Side-chain swaps in a minibinder against a Succinimonas type III secretion system chaperone

The surface covered by the binder comprised an exposed strand of the chaperone, two helices and the adjoining loops, with hydrophobic side chains bordered by acidic ones. The binder, a 75-residue miniprotein, met it with three strands and a helix. Every structure and binding effect described here was computed, not measured.

Target sequence: MLTLEKTNELLKAVGDQTLELDENNCCEIGLTDGDLIINVRFVPEDGRLLIAAVIGEIPDSSPMAALHLLGELMKANFMWDVTSGNTLSMADDTRIVLQSCYTDASEKPFSEFLLNYAESCEYLTAWYADLRNEVLQNFTEEEELNEDDVYVPDDDEEPEEYSLENAGADLKGQMLLA

Starting binder: SLRELMAEAKDVDGRIIFFFFRSNGEYVLVIFLRDDDDELHRQVLPEDDEEDLEDEIEEVVYRLRNGLDFELERD

Here is the predicted structure of the unmutated complex.
């Protein structure tokens, strides 16, 4: 069972002496230029670390595309091979999250674990972005060919800016809610 | 920009990983590199602002492109 003290030692070995859990037993580690946030929560009751990062979002513009993407995400979890032992899930909204867990029973040092998790985040973010674009293009093209009298909501199509602060803060809140 | 410099470094060596965390309102950058023997090297850059981080990453890119020793740590 990991302790709070041991967990802070593991974190400092990855970063420096200033990297430690906050008052909620959480911390955030940005990946690349900060487009992706790795959220860490220590669970004192279990002596384990929960690891999570948002790697994408389900589109709201086409229910058929969303259904297909959810199916592909379910297939990607099969036997944890594509996910390198991590788990794809959906938060209580439309965000796709890569989850993992670390304990003192883990065979790898924490730095190696975190690097492998980060590499999986980078791979799956790119993989999902390409898949999402392909699926949206296919269903958009199909809808244009079979054009019907369909009410199209007047949605604001400006892309939301993705930032380390926004993504991490919202997911951290969900990780704290049991 | 910081994003462009990190992308440039990854173009030279795709196995480089950049971690960031905030400490007392300031950023700390940690760089992980694998050498030719697949051994892991860690370099910590405790800089105060983005411009200083950009200067440090420019130095990393320069070293990567010229095949210089990665064992020259900042801290």
């Amino acid at each position: 069972m990991l302790t709070l003290e041991k967990t802070n030692e593991l974190l400092k070995a990855v970063g420096d002496q200033t990297l430690e859990l906050d008052e909620n037993n959480c911390c955030e580690i940005g990946l690349t230029d900060g487009d992706l946030i790795i959220n860490v929560r220590f669970v004192p009751e279990d002596g384990r670390l929960l690891i999570a990062a948002v790697i994408g979002e389900i589109p709201d513009s086409s229910p058929m595309a969303a259904l297909h993407l959810l199916g592909e995400l379910m297939k990607a979890n099969f036997m944890w091979d594509v996910t390198s032992g991590n788990t794809l899930s959906m938060a209580d909204d439309t965000r796709i999250v890569l989850q993992s867990c670390y304990t003192d029973a883990s065979e790898k040092p924490f730095s190696e674990f975190l690097l492998n998790y980060a590499e999986s985040c980078e791979y799956l973010t790119a993989w999902y972005a390409d898949l999402r674009n392909e699926v949206l293009q296919n269903f958009t093209e199909e809808e244009e060919l079979n054009e019907d009298d369909v009410y199209v909501p007047d949605d604001d199509e400006e892309p939301e800016e993705y930032s380390l602060e926004n993504a991490g803060a919202d997911l951290k809140g969900q990780m704290l809610l049991a | 920009s910081l994003r462009e410099l990190m992308a440039e470094a990854k173009d030279v060596d795709g196995r480089i990983i950049f971690f960031f965390f905030r400490s007392n309102g300031e950023y700390v950058l940690v760089i992980f590199l694998r050498d030719d023997d697949d051994e892991l090297h860690r370099q910590v850059l405790p800089e105060d602002d983005e411009e200083d981080l950009e200067d440090e990453i420019e130095e990393v890119v320069y070293r990567l492109r010229n095949g210089l020793d990665f064992e020259l740590e900042r801290d």

At the start, the binder's first strand paired with the target backbone at Gly30 and Thr32, while its other strands lay over the target's Val14, Gly15 and Leu115. At each step a script swapped binder residues in the running best, initially this starting design.

1. All told, the variant with Met6 to Lys, Leu40 to Met and Arg42 to His was predicted to bind much more weakly. Met6 had rested on the target's Thr32 and Asp33, Leu40 on its Leu115, and Arg42 had hydrogen-bonded to its backbone from Ala13 to Gly15. No reliable pose emerged to show which change mattered, and the swaps were dropped.

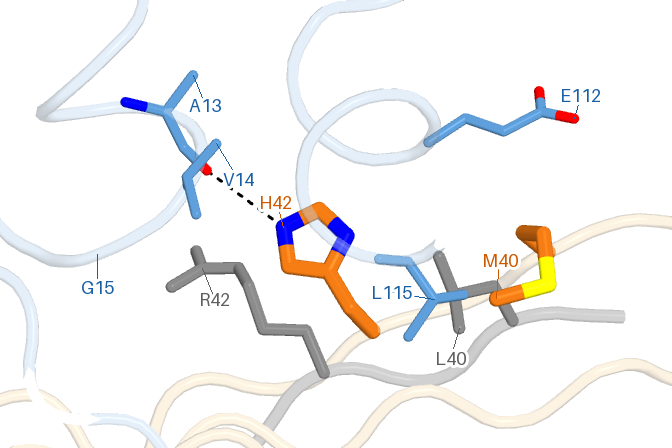
Arg42 to His and Leu40 to Met near target Ala13, Val14, Gly15 and Leu115, with old side chains gray, new ones orange and target residues blue. Here and below, any dashes link polar atoms that lie close in one sampled model; the text counts only contacts that most of the models share.

2. Phe19 to Trp, Val30 to Glu and Phe32 to Arg yielded a binder expected to grip far less firmly than the running best. Phe19 had sat among the target's Val14, Ile29, Leu31, Leu114, Leu115 and Ala118, with Val30 on target Gly15 and Phe32 on target Val14 and Leu115. Added bulk and charge may have suited this largely nonpolar patch poorly, although the variant could not be placed with confidence.

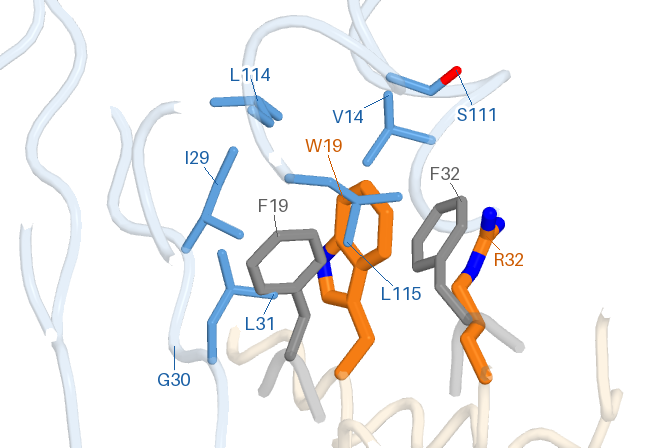
Phe19 to Trp and Phe32 to Arg beside target Val14, Ile29, Leu31 and Leu115.

3. Phe18 to Glu and Leu40 to Pro rendered the modelled binder much less sticky, leaving its position uncertain. Phe18 had lain against the target's Thr32 and paired with its backbone. Glutamate removed that ring, while proline, lacking an amide hydrogen, could have distorted the binder's third strand over target Leu115.

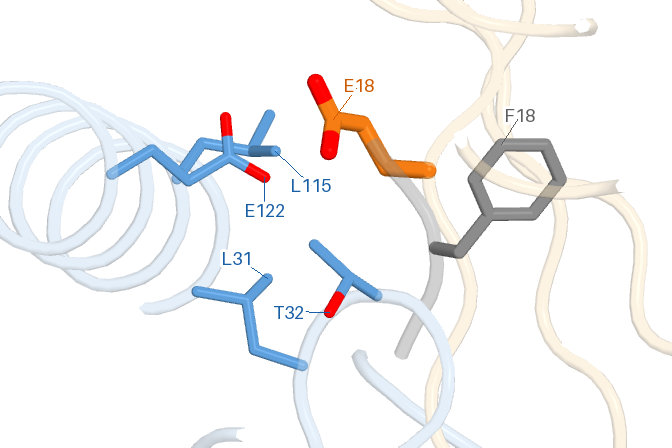
Phe18 to Glu, overlaid on the earlier design's pose, with target Leu31, Thr32, Leu115 and Glu122.

4. For Phe18 to Trp and Arg34 to Ala, the short prediction was far worse binding. Alanine could not replace the salt bridge from Arg34 to the target's Glu112, and tryptophan enlarged the ring beside target Thr32. With no dependable model of the complex, either remained a possible cause.

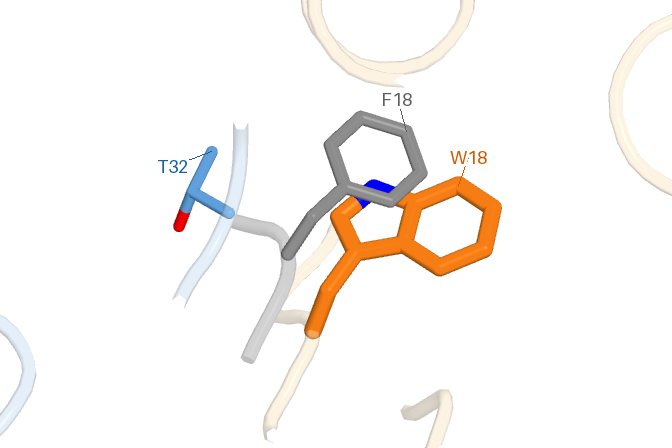
Phe18 to Trp next to target Thr32.

5. The computed effect of Phe18 to Val and Val28 to Lys was strongly negative, with no convincing pose. Valine suits a strand but offered the target's Thr32 less surface, and Val28 had only grazed target Asp16 and Thr18. Three different replacements of Phe18 had now fared badly, suggesting that its ring mattered, though none had been tested alone.

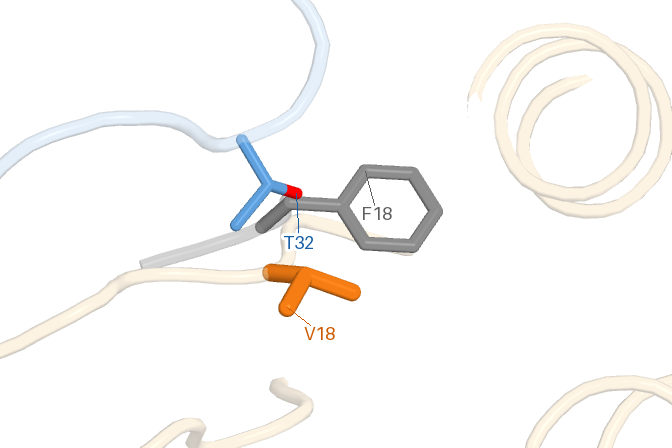
Phe18 to Val next to target Thr32.

6. Taken together, Phe20 to Tyr, Val30 to Glu and Arg34 to Gln were predicted to weaken binding greatly. Phe20, in the paired strand, had covered the target's Gly30, Thr32 and Asp33. No trustworthy pose was found, but the variant repeated two features of earlier setbacks: a carboxylate where Val30 had met target Gly15, and no positive charge for target Glu112.

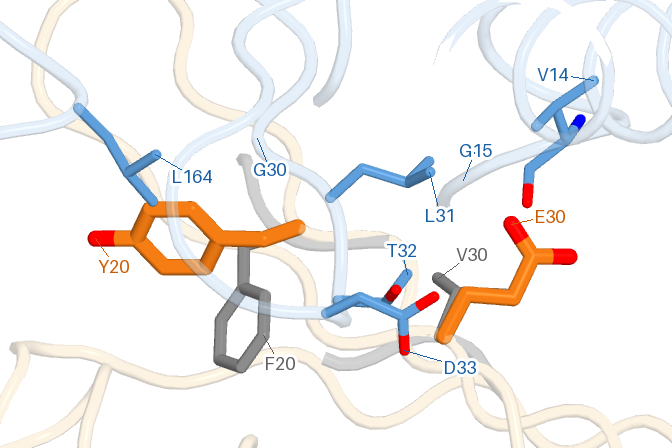
Phe20 to Tyr and Val30 to Glu near target Val14, Gly15, Gly30, Thr32 and Asp33.

7. Lys10 to Arg, Phe21 to Leu and Leu40 to Tyr gave a binder with a much looser predicted grip and no settled placement. Arginine preserved the charge that had paired with the target's Glu122. Likelier causes were the smaller side chain at position 21, which had touched target Gly15, Asp16 and Leu19, or the larger one over target Leu115. The starting design remained the running best.

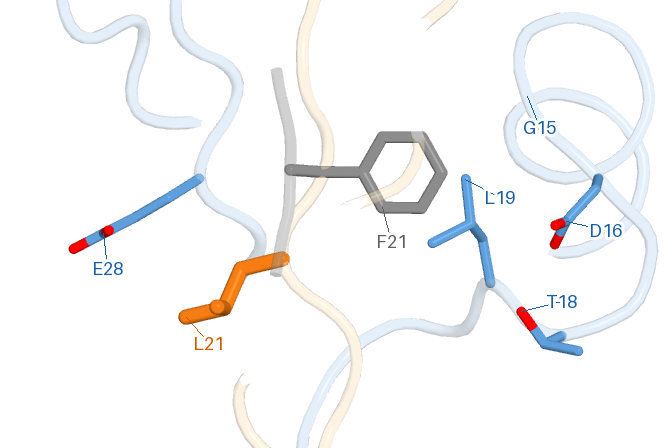
Phe21 to Leu beside target Gly15, Asp16, Thr18 and Leu19.

8. Phe32 to Met and Arg42 to Glu left the modelled binder about as sticky as before. Methionine stayed on the target's Leu115 and exchanged its Val14 for Ser111. Glutamate, unable to donate hydrogen bonds to backbone carbonyls, lost those made by Arg42 and merely brushed target Ala13 and Ser111. New contacts, including binder Ile17 with target Glu122, may have compensated. Neither swap was retained.

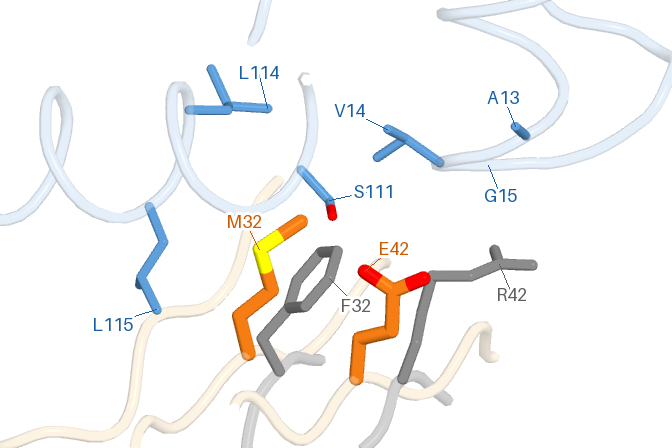
Phe32 to Met and Arg42 to Glu near target Ala13, Val14, Ser111 and Leu115.

9. In short, Arg42 to Trp and Glu58 to Arg meant better predicted binding. Tryptophan, which combines a broad ring with a hydrogen-bond donor, still bonded to the target's Ala13 backbone and lay against its Val14 and Ser111. Position 58, in the binder's second helix, made no lasting contact before or after, although its new charge might have suited this acidic target. Binder Arg3 lost its salt bridges, while Lys10 gained one to target Asp33. Both swaps entered the running best.

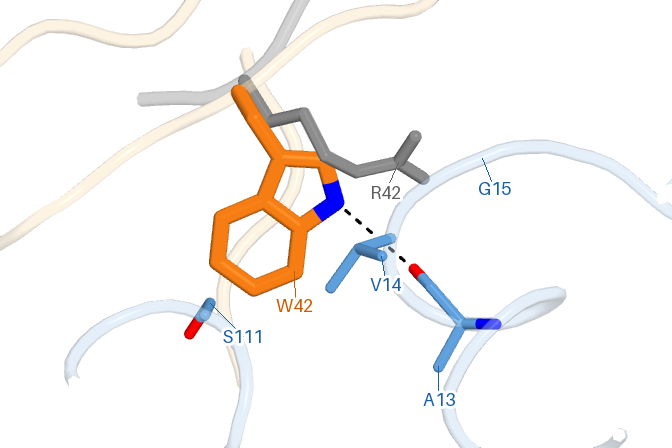
Arg42 to Trp with target Ala13, Val14, Gly15 and Ser111.

10. The predicted effect of Ile17 to Phe, Val28 to Ile and Arg34 to Met was negative. Phenylalanine extended from the target's Leu115 to its Leu31, Ala118 and Glu119. However, Ile28 kept only target Asp16, giving up Gly15 and Leu19, and Met34 traded the salt bridge with target Glu112 for contact with Leu115. These losses apparently outweighed the gains, and the swaps were set aside.

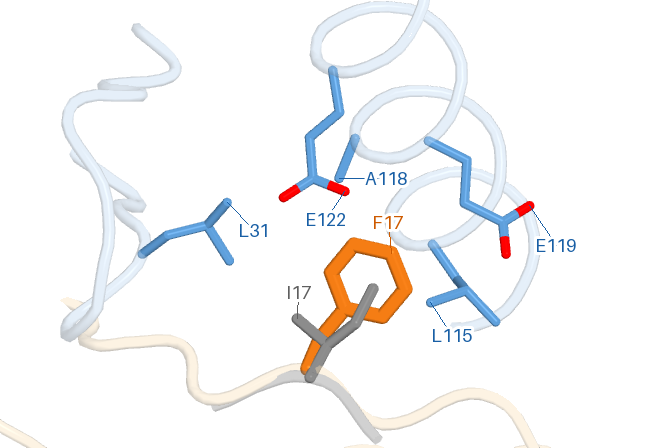
Ile17 to Phe among target Leu31, Leu115, Ala118, Glu119 and Glu122.

11. Overall, the variant with Ala7 to Gln, Phe20 to His and Asn24 to Lys was computed to bind more strongly. Histidine kept the backbone pairing with the target's Gly30 and contact with its Leu31, though not with Ile37. In the binder's loop, Asn24 had touched only target Asp22, whereas lysine also reached Leu21 and formed a salt bridge with Glu20, a plausible source of the gain. Position 7 stayed clear of the target. All three swaps were carried forward.

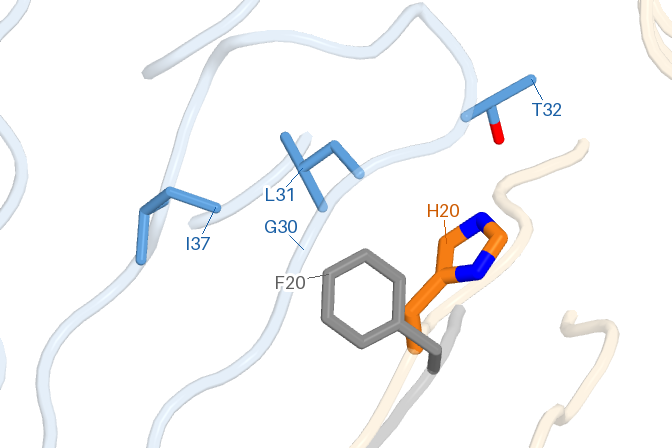
Phe20 to His with target Gly30, Leu31, Thr32 and Ile37.

12. Phe21 to Trp, Phe32 to Met and Arg74 to Glu produced a binder expected to hold far less firmly than the running best, with no credible pose. Phe21 had by then settled among the target's Val14, Leu19, Ile29 and Leu114, and Arg74 hydrogen-bonded to the backbone of target Gly15. Since Met32 had been tolerated in step 8, the larger ring or the reversed charge seemed more suspect.

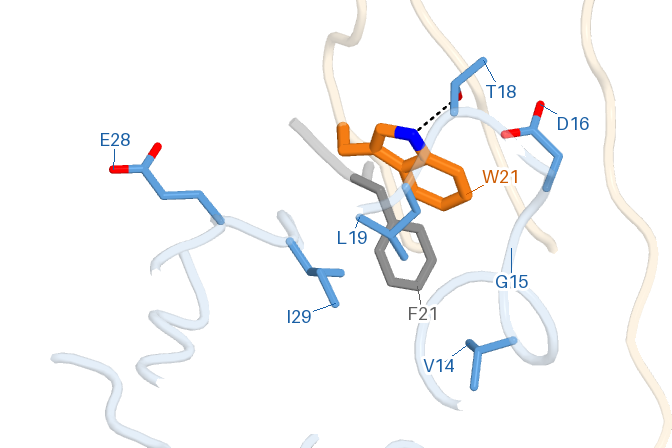
Phe21 to Trp near target Val14, Gly15, Leu19 and Ile29.

13. Arg3 to Lys, Phe19 to Ile and Leu40 to His made the binder much less sticky in the calculations, which could not position it reliably. Arg3 had bonded to the backbone of the target's Asp33. Isoleucine may have underfilled the space among target Ile29, Leu31, Leu114 and Ala118, while histidine brought polarity to the site where Leu40 had met target Ser111, Glu112 and Leu115.

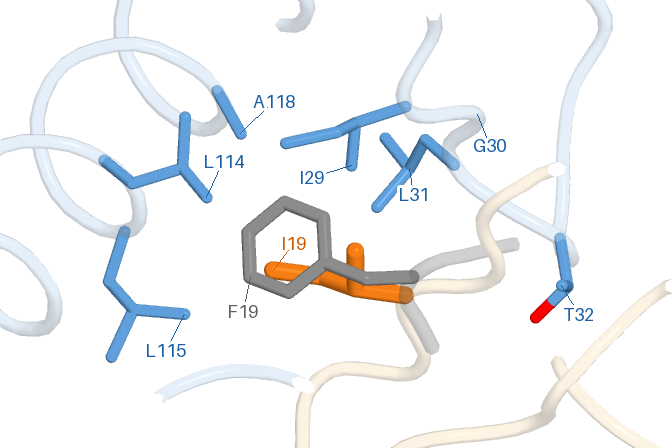
Phe19 to Ile among target Ile29, Leu31, Leu114 and Ala118.

14. For Arg3 to Pro, Phe32 to His and Leu40 to Lys, the forecast was far worse binding. Proline could not supply the side-chain hydrogen bond to the target's Asp33, and both other swaps put polar groups where hydrophobic ones had covered target Leu115. Poorer burial of that leucine was a reasonable inference, though no well-defined complex supported it. The step 11 design remained the running best.

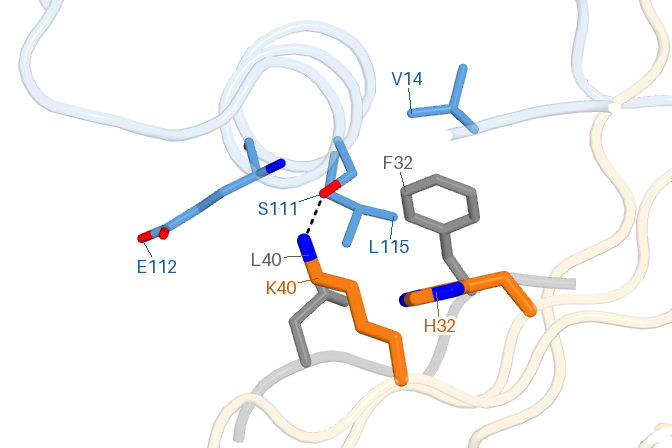
Phe32 to His and Leu40 to Lys beside target Val14, Ser111, Glu112 and Leu115.

15. The modelled effect of Arg3 to Ile, Phe32 to Met and Trp42 to Lys was positive. Ile3 lost the hydrogen bond to the target's Asp33 and scarcely reached it. Met32 released target Val14 but kept Ser111 and Leu115. Lys42 gave up the ring's packing and bonded to the backbone of target Ala13 and Val14, where a positive charge suits a helix end. Binder Phe19 also regained target Leu115. No swap could be credited alone, and all three joined the running best.

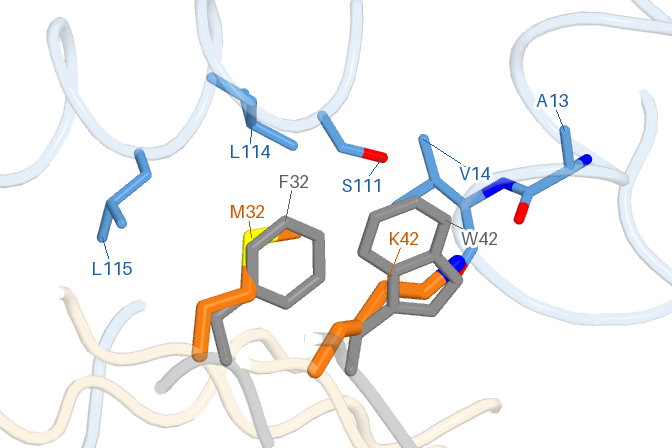
Phe32 to Met and Trp42 to Lys with target Ala13, Val14, Ser111 and Leu115.

16. On balance, the variant with Lys10 to Arg, Phe21 to Trp and Glu39 to Arg was predicted to bind much more weakly. Arg10 added a salt bridge to the target's Asp33 while keeping Glu122, and position 39 stayed out of contact. Trp21, however, left target Ile29 and Leu114 for Gly15 and a hydrogen bond to Thr18, and binder Arg22 lost its backbone pairing with target Glu28. The ring seemed too large for the pocket.

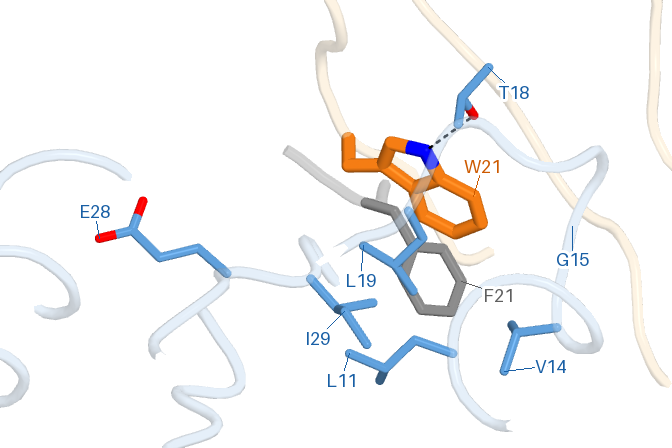
Phe21 to Trp near target Leu11, Val14, Thr18, Leu19 and Ile29.

17. Phe21 to Trp and Asp75 to Val yielded a far looser computed grip than the running best. The binder's last residue, previously without steady contact, now touched the target's Ser111. Tryptophan again bonded to target Thr18, this time abandoning Val14 as well as Ile29 and Leu114. A polar bond appeared to be poor compensation for that hydrophobic packing.

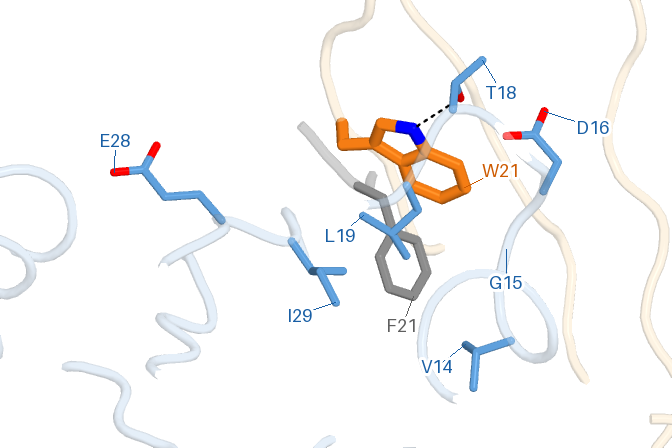
Phe21 to Trp beside target Val14, Gly15, Thr18, Leu19 and Ile29.

18. Lys10 to Arg, Ile17 to Met and Phe21 to Trp rendered the binder much less sticky in the model. Arg10 kept the salt bridge to the target's Glu122, and Met17 touched the same target residues as isoleucine. Trp21 once more withdrew from target Ile29 and Leu114, while binder Arg22 and Ser23 lost hydrogen bonds to the target backbone. Recurring with different companions, tryptophan was the likeliest cause.

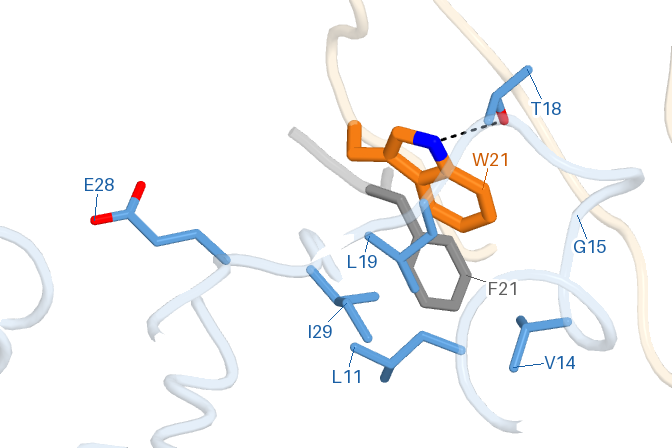
Phe21 to Trp with target Leu11, Val14, Gly15, Thr18, Leu19 and Ile29.

The best design overall came from step 15, with a confidently modelled interface and far better predicted binding than the start. It carried Ile3, Gln7, His20, Lys24, Met32, Lys42 and Arg58.

Final binder: SLIELMQEAKDVDGRIIFFHFRSKGEYVLVIMLRDDDDELHKQVLPEDDEEDLEDEIREVVYRLRNGLDFELERD

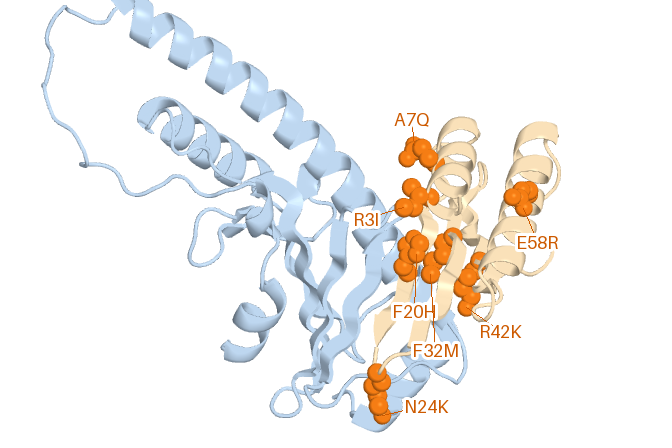
The final complex, with the target pale blue, the binder pale orange and side chains that differ from the start as orange spheres.

The predictions favored a binder whose first strand paired, through positions 18, 20 and 22, with the target's Thr32, Gly30 and Glu28. They favored phenylalanine at binder positions 18, 19 and 21, the latter two filling the hydrophobic patch around target Ile29 and Leu114, whereas position 20 accepted histidine. Target Leu115 was best covered by the binder's Ile17, Leu40 and either methionine or phenylalanine at position 32, with small valines near target Gly15.

Around this core, the preferred designs set binder Lys10 against target Glu122, Lys24 against Glu20, and Arg34 against Glu112 and Glu119. Position 42 was more permissive, doing best with lysine or tryptophan bonded to the target's Ala13 backbone. The clearest swap to avoid was Phe21 to Trp. Replacing Phe18, Phe19, Leu40 or Arg34, or putting polar side chains at positions 30 and 32, also consistently accompanied weaker predicted binding, although always alongside other swaps.